# Ranking nanobody variants against a DUF4087 domain-containing protein

The target is a DUF4087 domain-containing protein from Pseudomonadota.

Target sequence: MTNPFVVLLGLGMALATSVADAQGAVEKRCGWLKNPTPANFSLVDRSGEWTISEQGGYQAPGIDNMPDMTTKGWVVTNAGEHGYGCACLDVQVDEKSRLVTRLVSAQPLPLRRCKLDPKLPPP

Starting nanobody, numbered sequentially along the chain: ELQLVESGGGLVQAGGSLTVSCAASGRTFSDFIMGWSRQAPGKERELVAGINVLGTAVYADTVKGRFTISRDNAKNTLYLQMNSLKPEDTAMYYCAAEEYGRYGDEFEYWGQGTQVTVSG

All structures and outcomes here are computed predictions, with no laboratory measurement behind them.

## 1. Asn52→Ala

Asn52→Ala, in the nanobody's CDR2, is predicted to diminish binding. Neither the starting design nor this mutant settles into a reliable position on the target, so contacts cannot explain the difference. The starting design remains the incumbent, the best design so far, on which the next mutant is built.

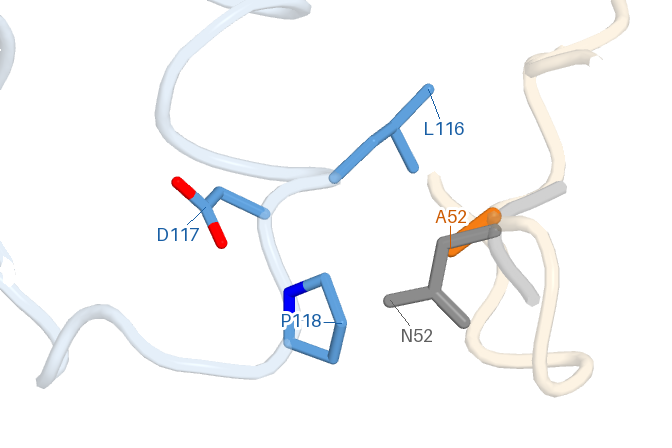
Asn52→Ala is shown with the old side chain in gray, the new one in orange, and target residues Leu116, Asp117 and Pro118 in blue. Throughout, dashed lines are the polar contacts of just the one model drawn; a bond that most other predictions lack is treated as absent in the text.

## 2. Tyr103→Trp

In CDR3, Tyr103→Trp is predicted to boost binding. The complex now takes a defined shape, with Trp103 resting against the target's strand residues Cys30 and Cys88, loop residue Leu109, and helix residues Arg113 and Cys114. The broad indole ring probably covers this largely nonpolar patch better than tyrosine can. This mutant becomes the incumbent.

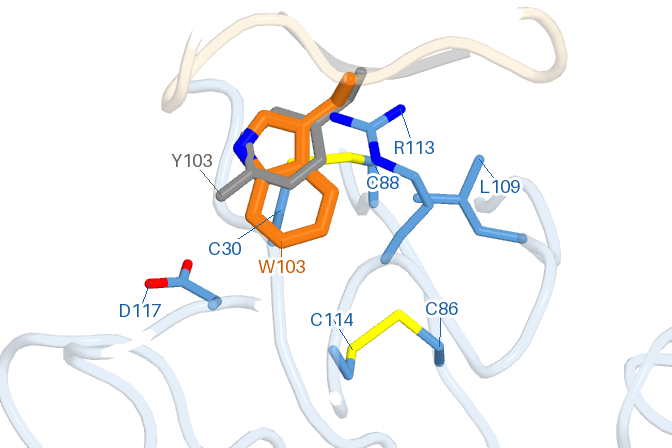
Tyr103→Trp is shown with target residues including Cys30, Cys88, Leu109, Arg113 and Cys114.

## 3. Ile33→Arg/Tyr100→Asp

The pair Ile33→Arg/Tyr100→Asp, in CDR1 and CDR3, is predicted to be harmful. In the incumbent, Ile33 lies against target Leu116 and Tyr100 against target Pro118. Arg33 instead brings a positive charge close to target Arg113, while the small Asp100 only grazes the proline. Binder Trp103 adds a contact with target Asp117, but repulsion, lost packing or both seem to outweigh it. Neither replacement is kept.

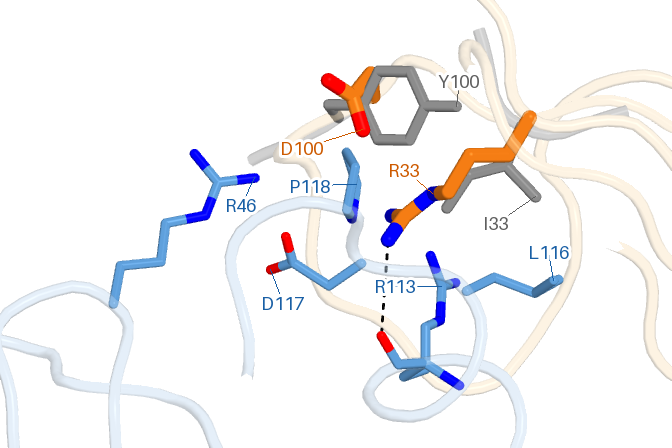
Ile33→Arg/Tyr100→Asp appears with target Arg46, Arg113, Leu116, Asp117 and Pro118.

## 4. Glu98→Asp/Phe107→Asp

Two CDR3 replacements, Glu98→Asp/Phe107→Asp, are together predicted to diminish binding. The incumbent's Glu98 lies along target Arg113 and forms a salt bridge with it, while Phe107 leans on target Arg112. The mutant cannot be placed with confidence. Aspartate may be too short for the bridge at 98, and it lacks an aromatic face at 107, but the two effects cannot be separated here. The incumbent stays.

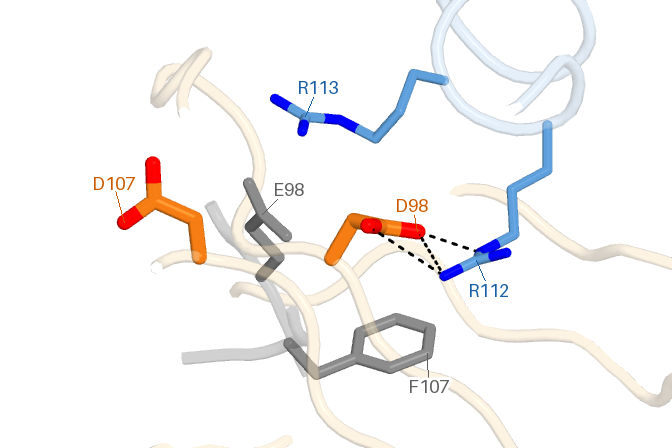
Glu98→Asp/Phe107→Asp is drawn with target Arg112 and Arg113.

## 5. Trp103→Leu

Trp103→Leu is predicted to be harmful. In the incumbent, this CDR3 tryptophan spans target Cys30, Cys88, Leu109, Arg113 and Cys114, whereas the leucine mutant has no well-defined binding mode. Leucine is hydrophobic too, but smaller and branched, which suggests that the patch needs a large, flat surface as well. Trp103 is retained.

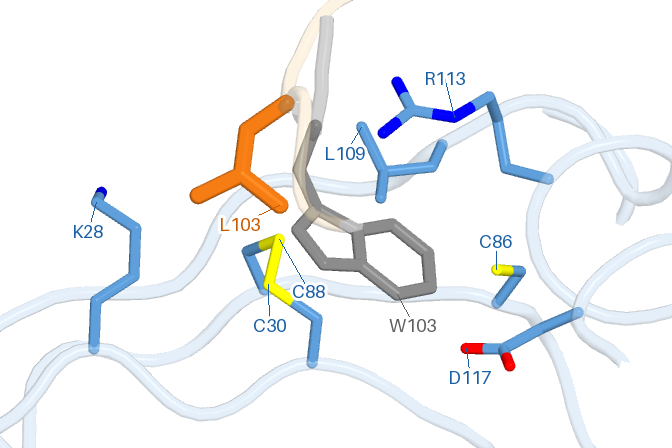
Trp103→Leu is shown among target residues including Cys30, Cys88, Leu109 and Arg113.

## 6. Ala57→Gly/Trp103→Tyr

Combining CDR2 and CDR3 replacements in Ala57→Gly/Trp103→Tyr is predicted to diminish binding. Ala57 only brushes target Leu116, and glycine makes no consistent contact. Tyr103 still meets target Cys30, Cys88 and Arg113 and adds hydrogen bonds to Arg46 and Asp117, but gives up Leu109 and Cys114.

Read alongside mutant 2, this suggests that wider packing is worth more than the new hydrogen bonds, although the flexible glycine may also carry a cost. The incumbent is unchanged.

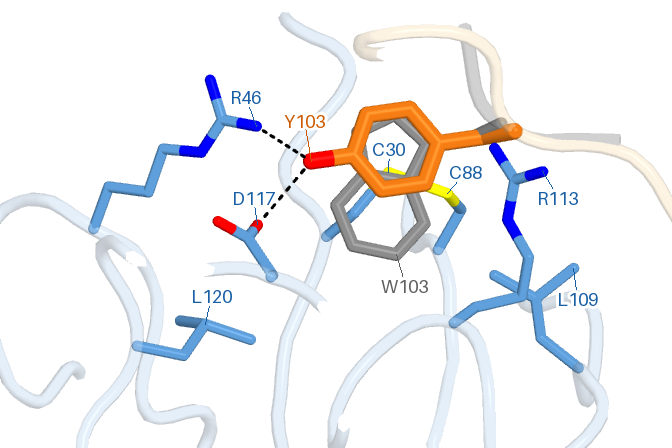
Trp103→Tyr appears with target residues including Cys30, Arg46, Cys88, Leu109, Arg113 and Asp117.

## 7. Tyr100→Arg/Phe107→Leu

Tyr100→Arg/Phe107→Leu, both in CDR3, is predicted to diminish binding sharply. It removes the rings that cover target Pro118 and Arg112, respectively, and leaves the nanobody's placement uncertain. An added positive charge is probably unwelcome near this arginine-rich surface, and leucine may be a poor substitute for a flat ring. Either could dominate, and both are discarded.

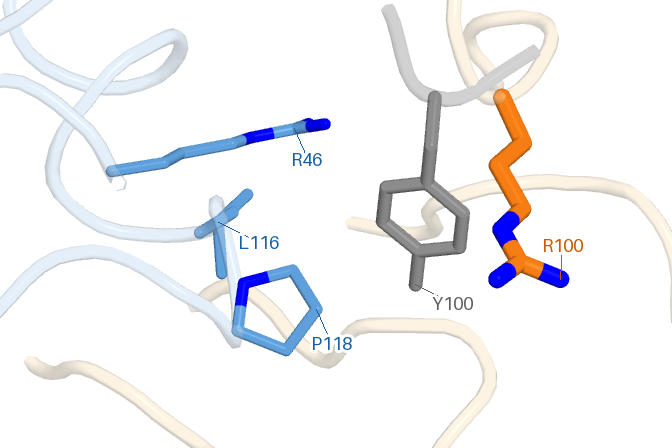
Tyr100→Arg is drawn with target Arg46, Leu116 and Pro118.

## 8. Gly50→Met

The CDR2 replacement Gly50→Met is predicted to be harmful. Gly50 makes only glancing contact with target Leu116, and the mutant yields no trustworthy arrangement of the complex. A long side chain may crowd the target helix or neighboring binder residues, though the contacts do not establish that. Glycine stays.

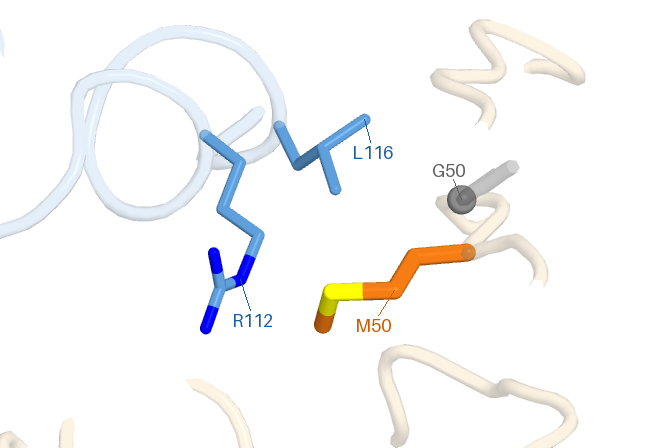
Gly50→Met is shown with target Arg112 and Leu116.

## 9. Phe107→Glu

On its own, Phe107→Glu in CDR3 is predicted to be very harmful. Phe107 sits against target Arg112, so an acid might look like a natural partner, yet the mutant has no dependable docking geometry. An aromatic ring can lie along an arginine's hydrocarbon stem or flat guanidinium group, and an opposite charge apparently cannot replace that packing. The incumbent keeps Phe107.

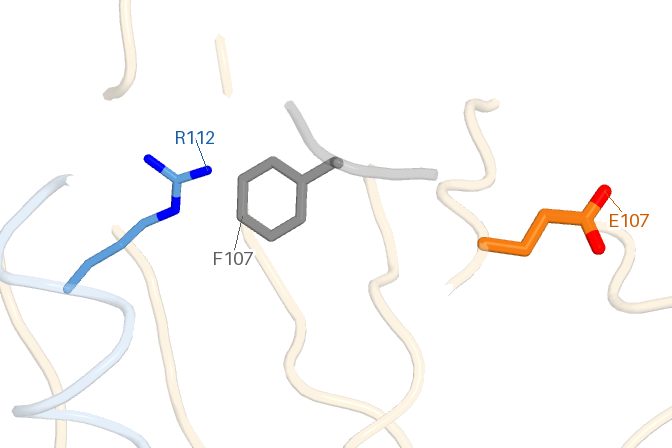
Phe107→Glu, laid onto the incumbent's pose, is shown with target Arg112.

## 10. Val53→Phe/Asp105→Glu

The pair Val53→Phe/Asp105→Glu, in CDR2 and CDR3, is predicted to be helpful. Neither valine nor phenylalanine at 53 holds a persistent target contact in this comparison. Glu105 preserves the aspartate's salt bridge with target Lys72 and its backbone hydrogen bond to Arg112, and adds a hydrogen bond to target Gln107, plausibly through its longer reach.

Elsewhere, binder Glu98 gains packing against target Arg112, and Trp103 against target Asp117, while binder Arg102 loses a backbone hydrogen bond to target Arg113. Glu105 offers the more visible explanation, but neither replacement is tested alone. Both pass into the new incumbent.

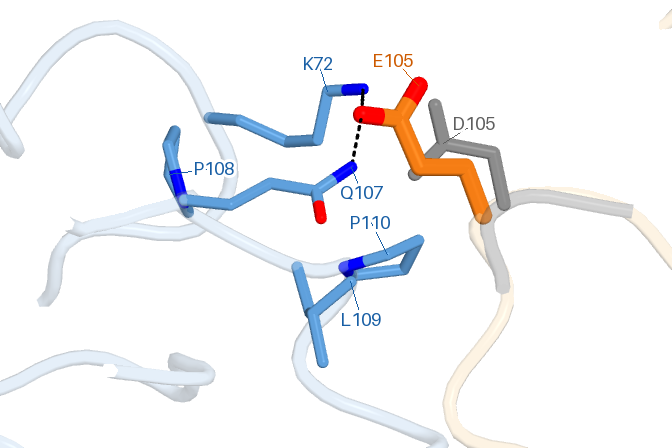
Asp105→Glu appears with target Lys72, Gln107, Pro108, Leu109 and Pro110.

## 11. Trp103→Phe

Trp103→Phe is predicted to diminish binding greatly. The smaller CDR3 ring still reaches target Cys88 and Leu109 but loses Cys30, Arg113, Cys114 and Asp117. Binder Glu98 also stops packing against target Arg112. Aromatic character alone seems insufficient: as with tyrosine and leucine, the likely shortfall is in the area covered. Tryptophan remains in the incumbent.

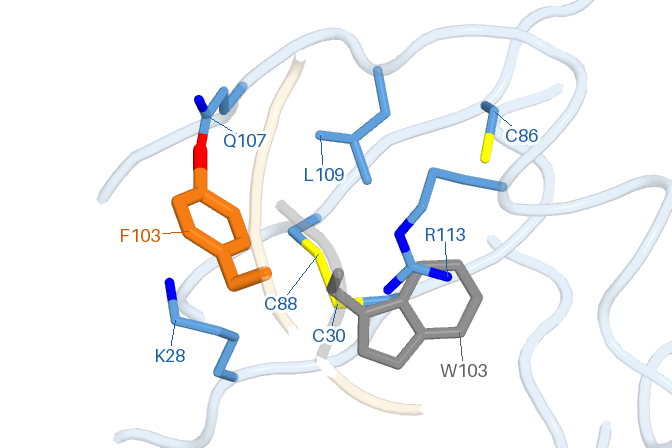
Trp103→Phe is drawn with target residues including Cys30, Cys88, Leu109 and Arg113.

## 12. Gly101→Asp

Also in CDR3, Gly101→Asp is predicted to boost binding. Glycine hardly reaches the target's loop residue Arg46, whereas aspartate forms a salt bridge with it. Binder Tyr100 and Arg102 also gain backbone hydrogen bonds to target Arg113.

Some packing is lost, between binder Glu98 and target Arg112 and Arg113, and between Trp103 and target Cys114. The new polar interactions appear to more than compensate, and this mutant takes over as the incumbent.

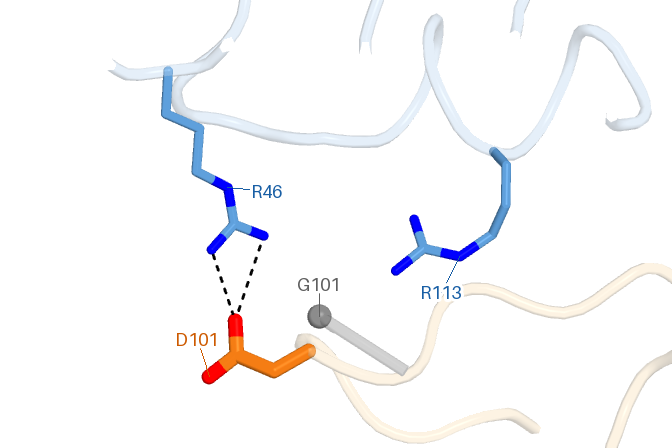
Gly101→Asp is shown with target Arg46 and Arg113.

## 13. Asn52→Trp

Asn52→Trp, in CDR2, is predicted to be severely harmful. The incumbent's Asn52 nestles against target Leu116 and hydrogen-bonds to its backbone. With tryptophan, no convincing binding mode emerges. The bulky ring probably cannot fit where the compact amide approaches the target's main chain, and the replacement is dropped.

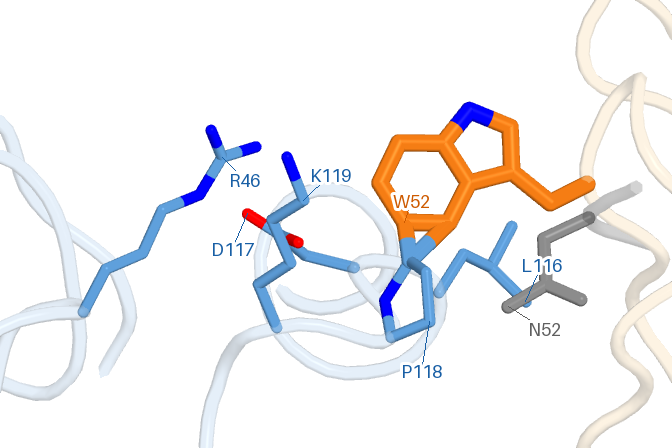
Asn52→Trp appears with target Arg46, Leu116, Asp117, Pro118 and Lys119.

## 14. Asn52→Val

At the same position, Asn52→Val is predicted to diminish binding substantially. Valine still touches target Leu116, but its side chain cannot make the hydrogen bond. Binder Phe53, which lies against target Pro118 in the current incumbent, loses that contact too. Since valine is close to asparagine in size, the result points to the hydrogen bond as an anchor for CDR2. Asn52 stays.

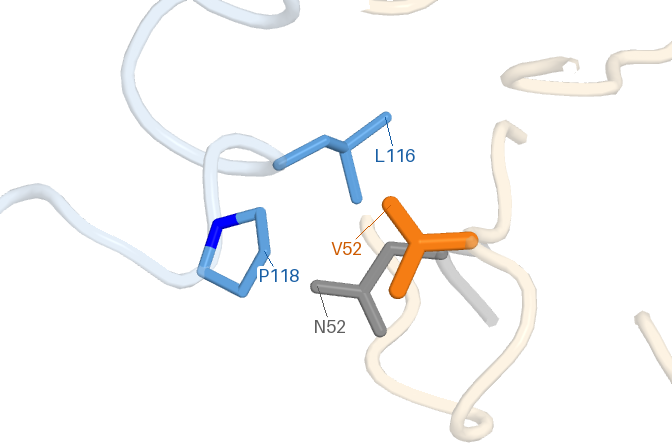
Asn52→Val is drawn with target Leu116 and Pro118.

## 15. Glu98→Val

The CDR3 replacement Glu98→Val is predicted to be harmful. In this incumbent, Glu98 makes its salt bridge with target Arg112, and valine finds no lasting target contact. Binder Glu105 also loses its hydrogen bond to target Gln107, and binder Phe107 its packing against target Arg112. The glutamate may therefore help position the rest of the loop, and it is retained.

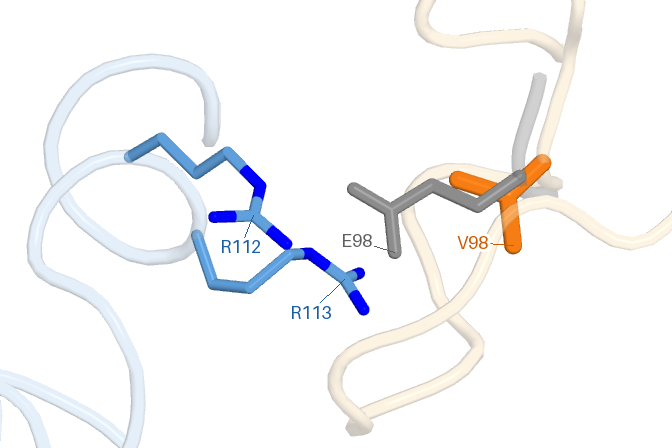
Glu98→Val is shown with target Arg112 and Arg113.

## The best-ranked design

Mutant 12 is the overall best. It carries Val53→Phe/Gly101→Asp/Tyr103→Trp/Asp105→Glu and is predicted to bind far better than the starting design, although confidence in its modelled interface is only moderate.

Final sequence: ELQLVESGGGLVQAGGSLTVSCAASGRTFSDFIMGWSRQAPGKERELVAGINFLGTAVYADTVKGRFTISRDNAKNTLYLQMNSLKPEDTAMYYCAAEEYDRWGEEFEYWGQGTQVTVSG

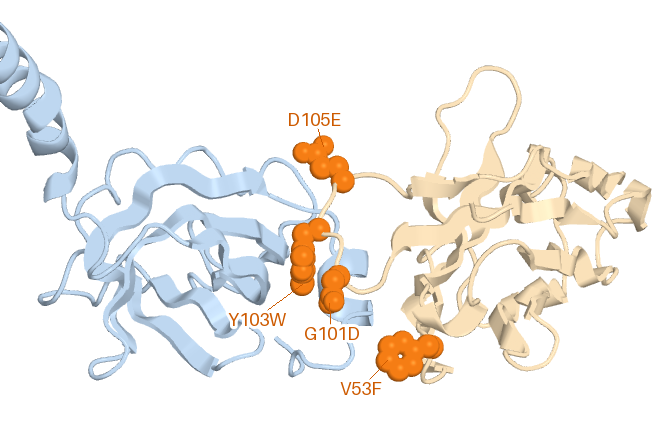
The whole final complex is shown with the target in pale blue, the binder in pale orange, and the side chains that differ from the start as orange spheres.

## What this target wants from a binder

The predictions favor tryptophan at binder position 103, spread across the target patch around Cys30, Cys88, Leu109 and Arg113. Tyrosine, phenylalanine and leucine all fall short there. They also favor phenylalanine at 107, against target Arg112, and asparagine at 52, whose compact amide bonds to the backbone of target Leu116.

Around these anchors, the best design pairs acids with the target's basic residues: Glu98 with Arg112, Asp101 with Arg46, and Glu105 with Lys72. Further packing comes from binder Ile33, Val58 and framework Leu47 along the target helix, and from Tyr100 and Phe53 on target Pro118. Support for some of these is less direct, since positions 33, 53, 100 and 105 change only in double mutants, and 47 and 58 are never varied.

The predictions disfavor shrinking residue 103, giving up the amide at 52, and putting methionine in place of Gly50. They probably also disfavor arginine at 33 or 100, near the target's own positive charges. Acidic side chains are favored where they can reach a basic partner, but not at the expense of an aromatic ring that already lies against the target.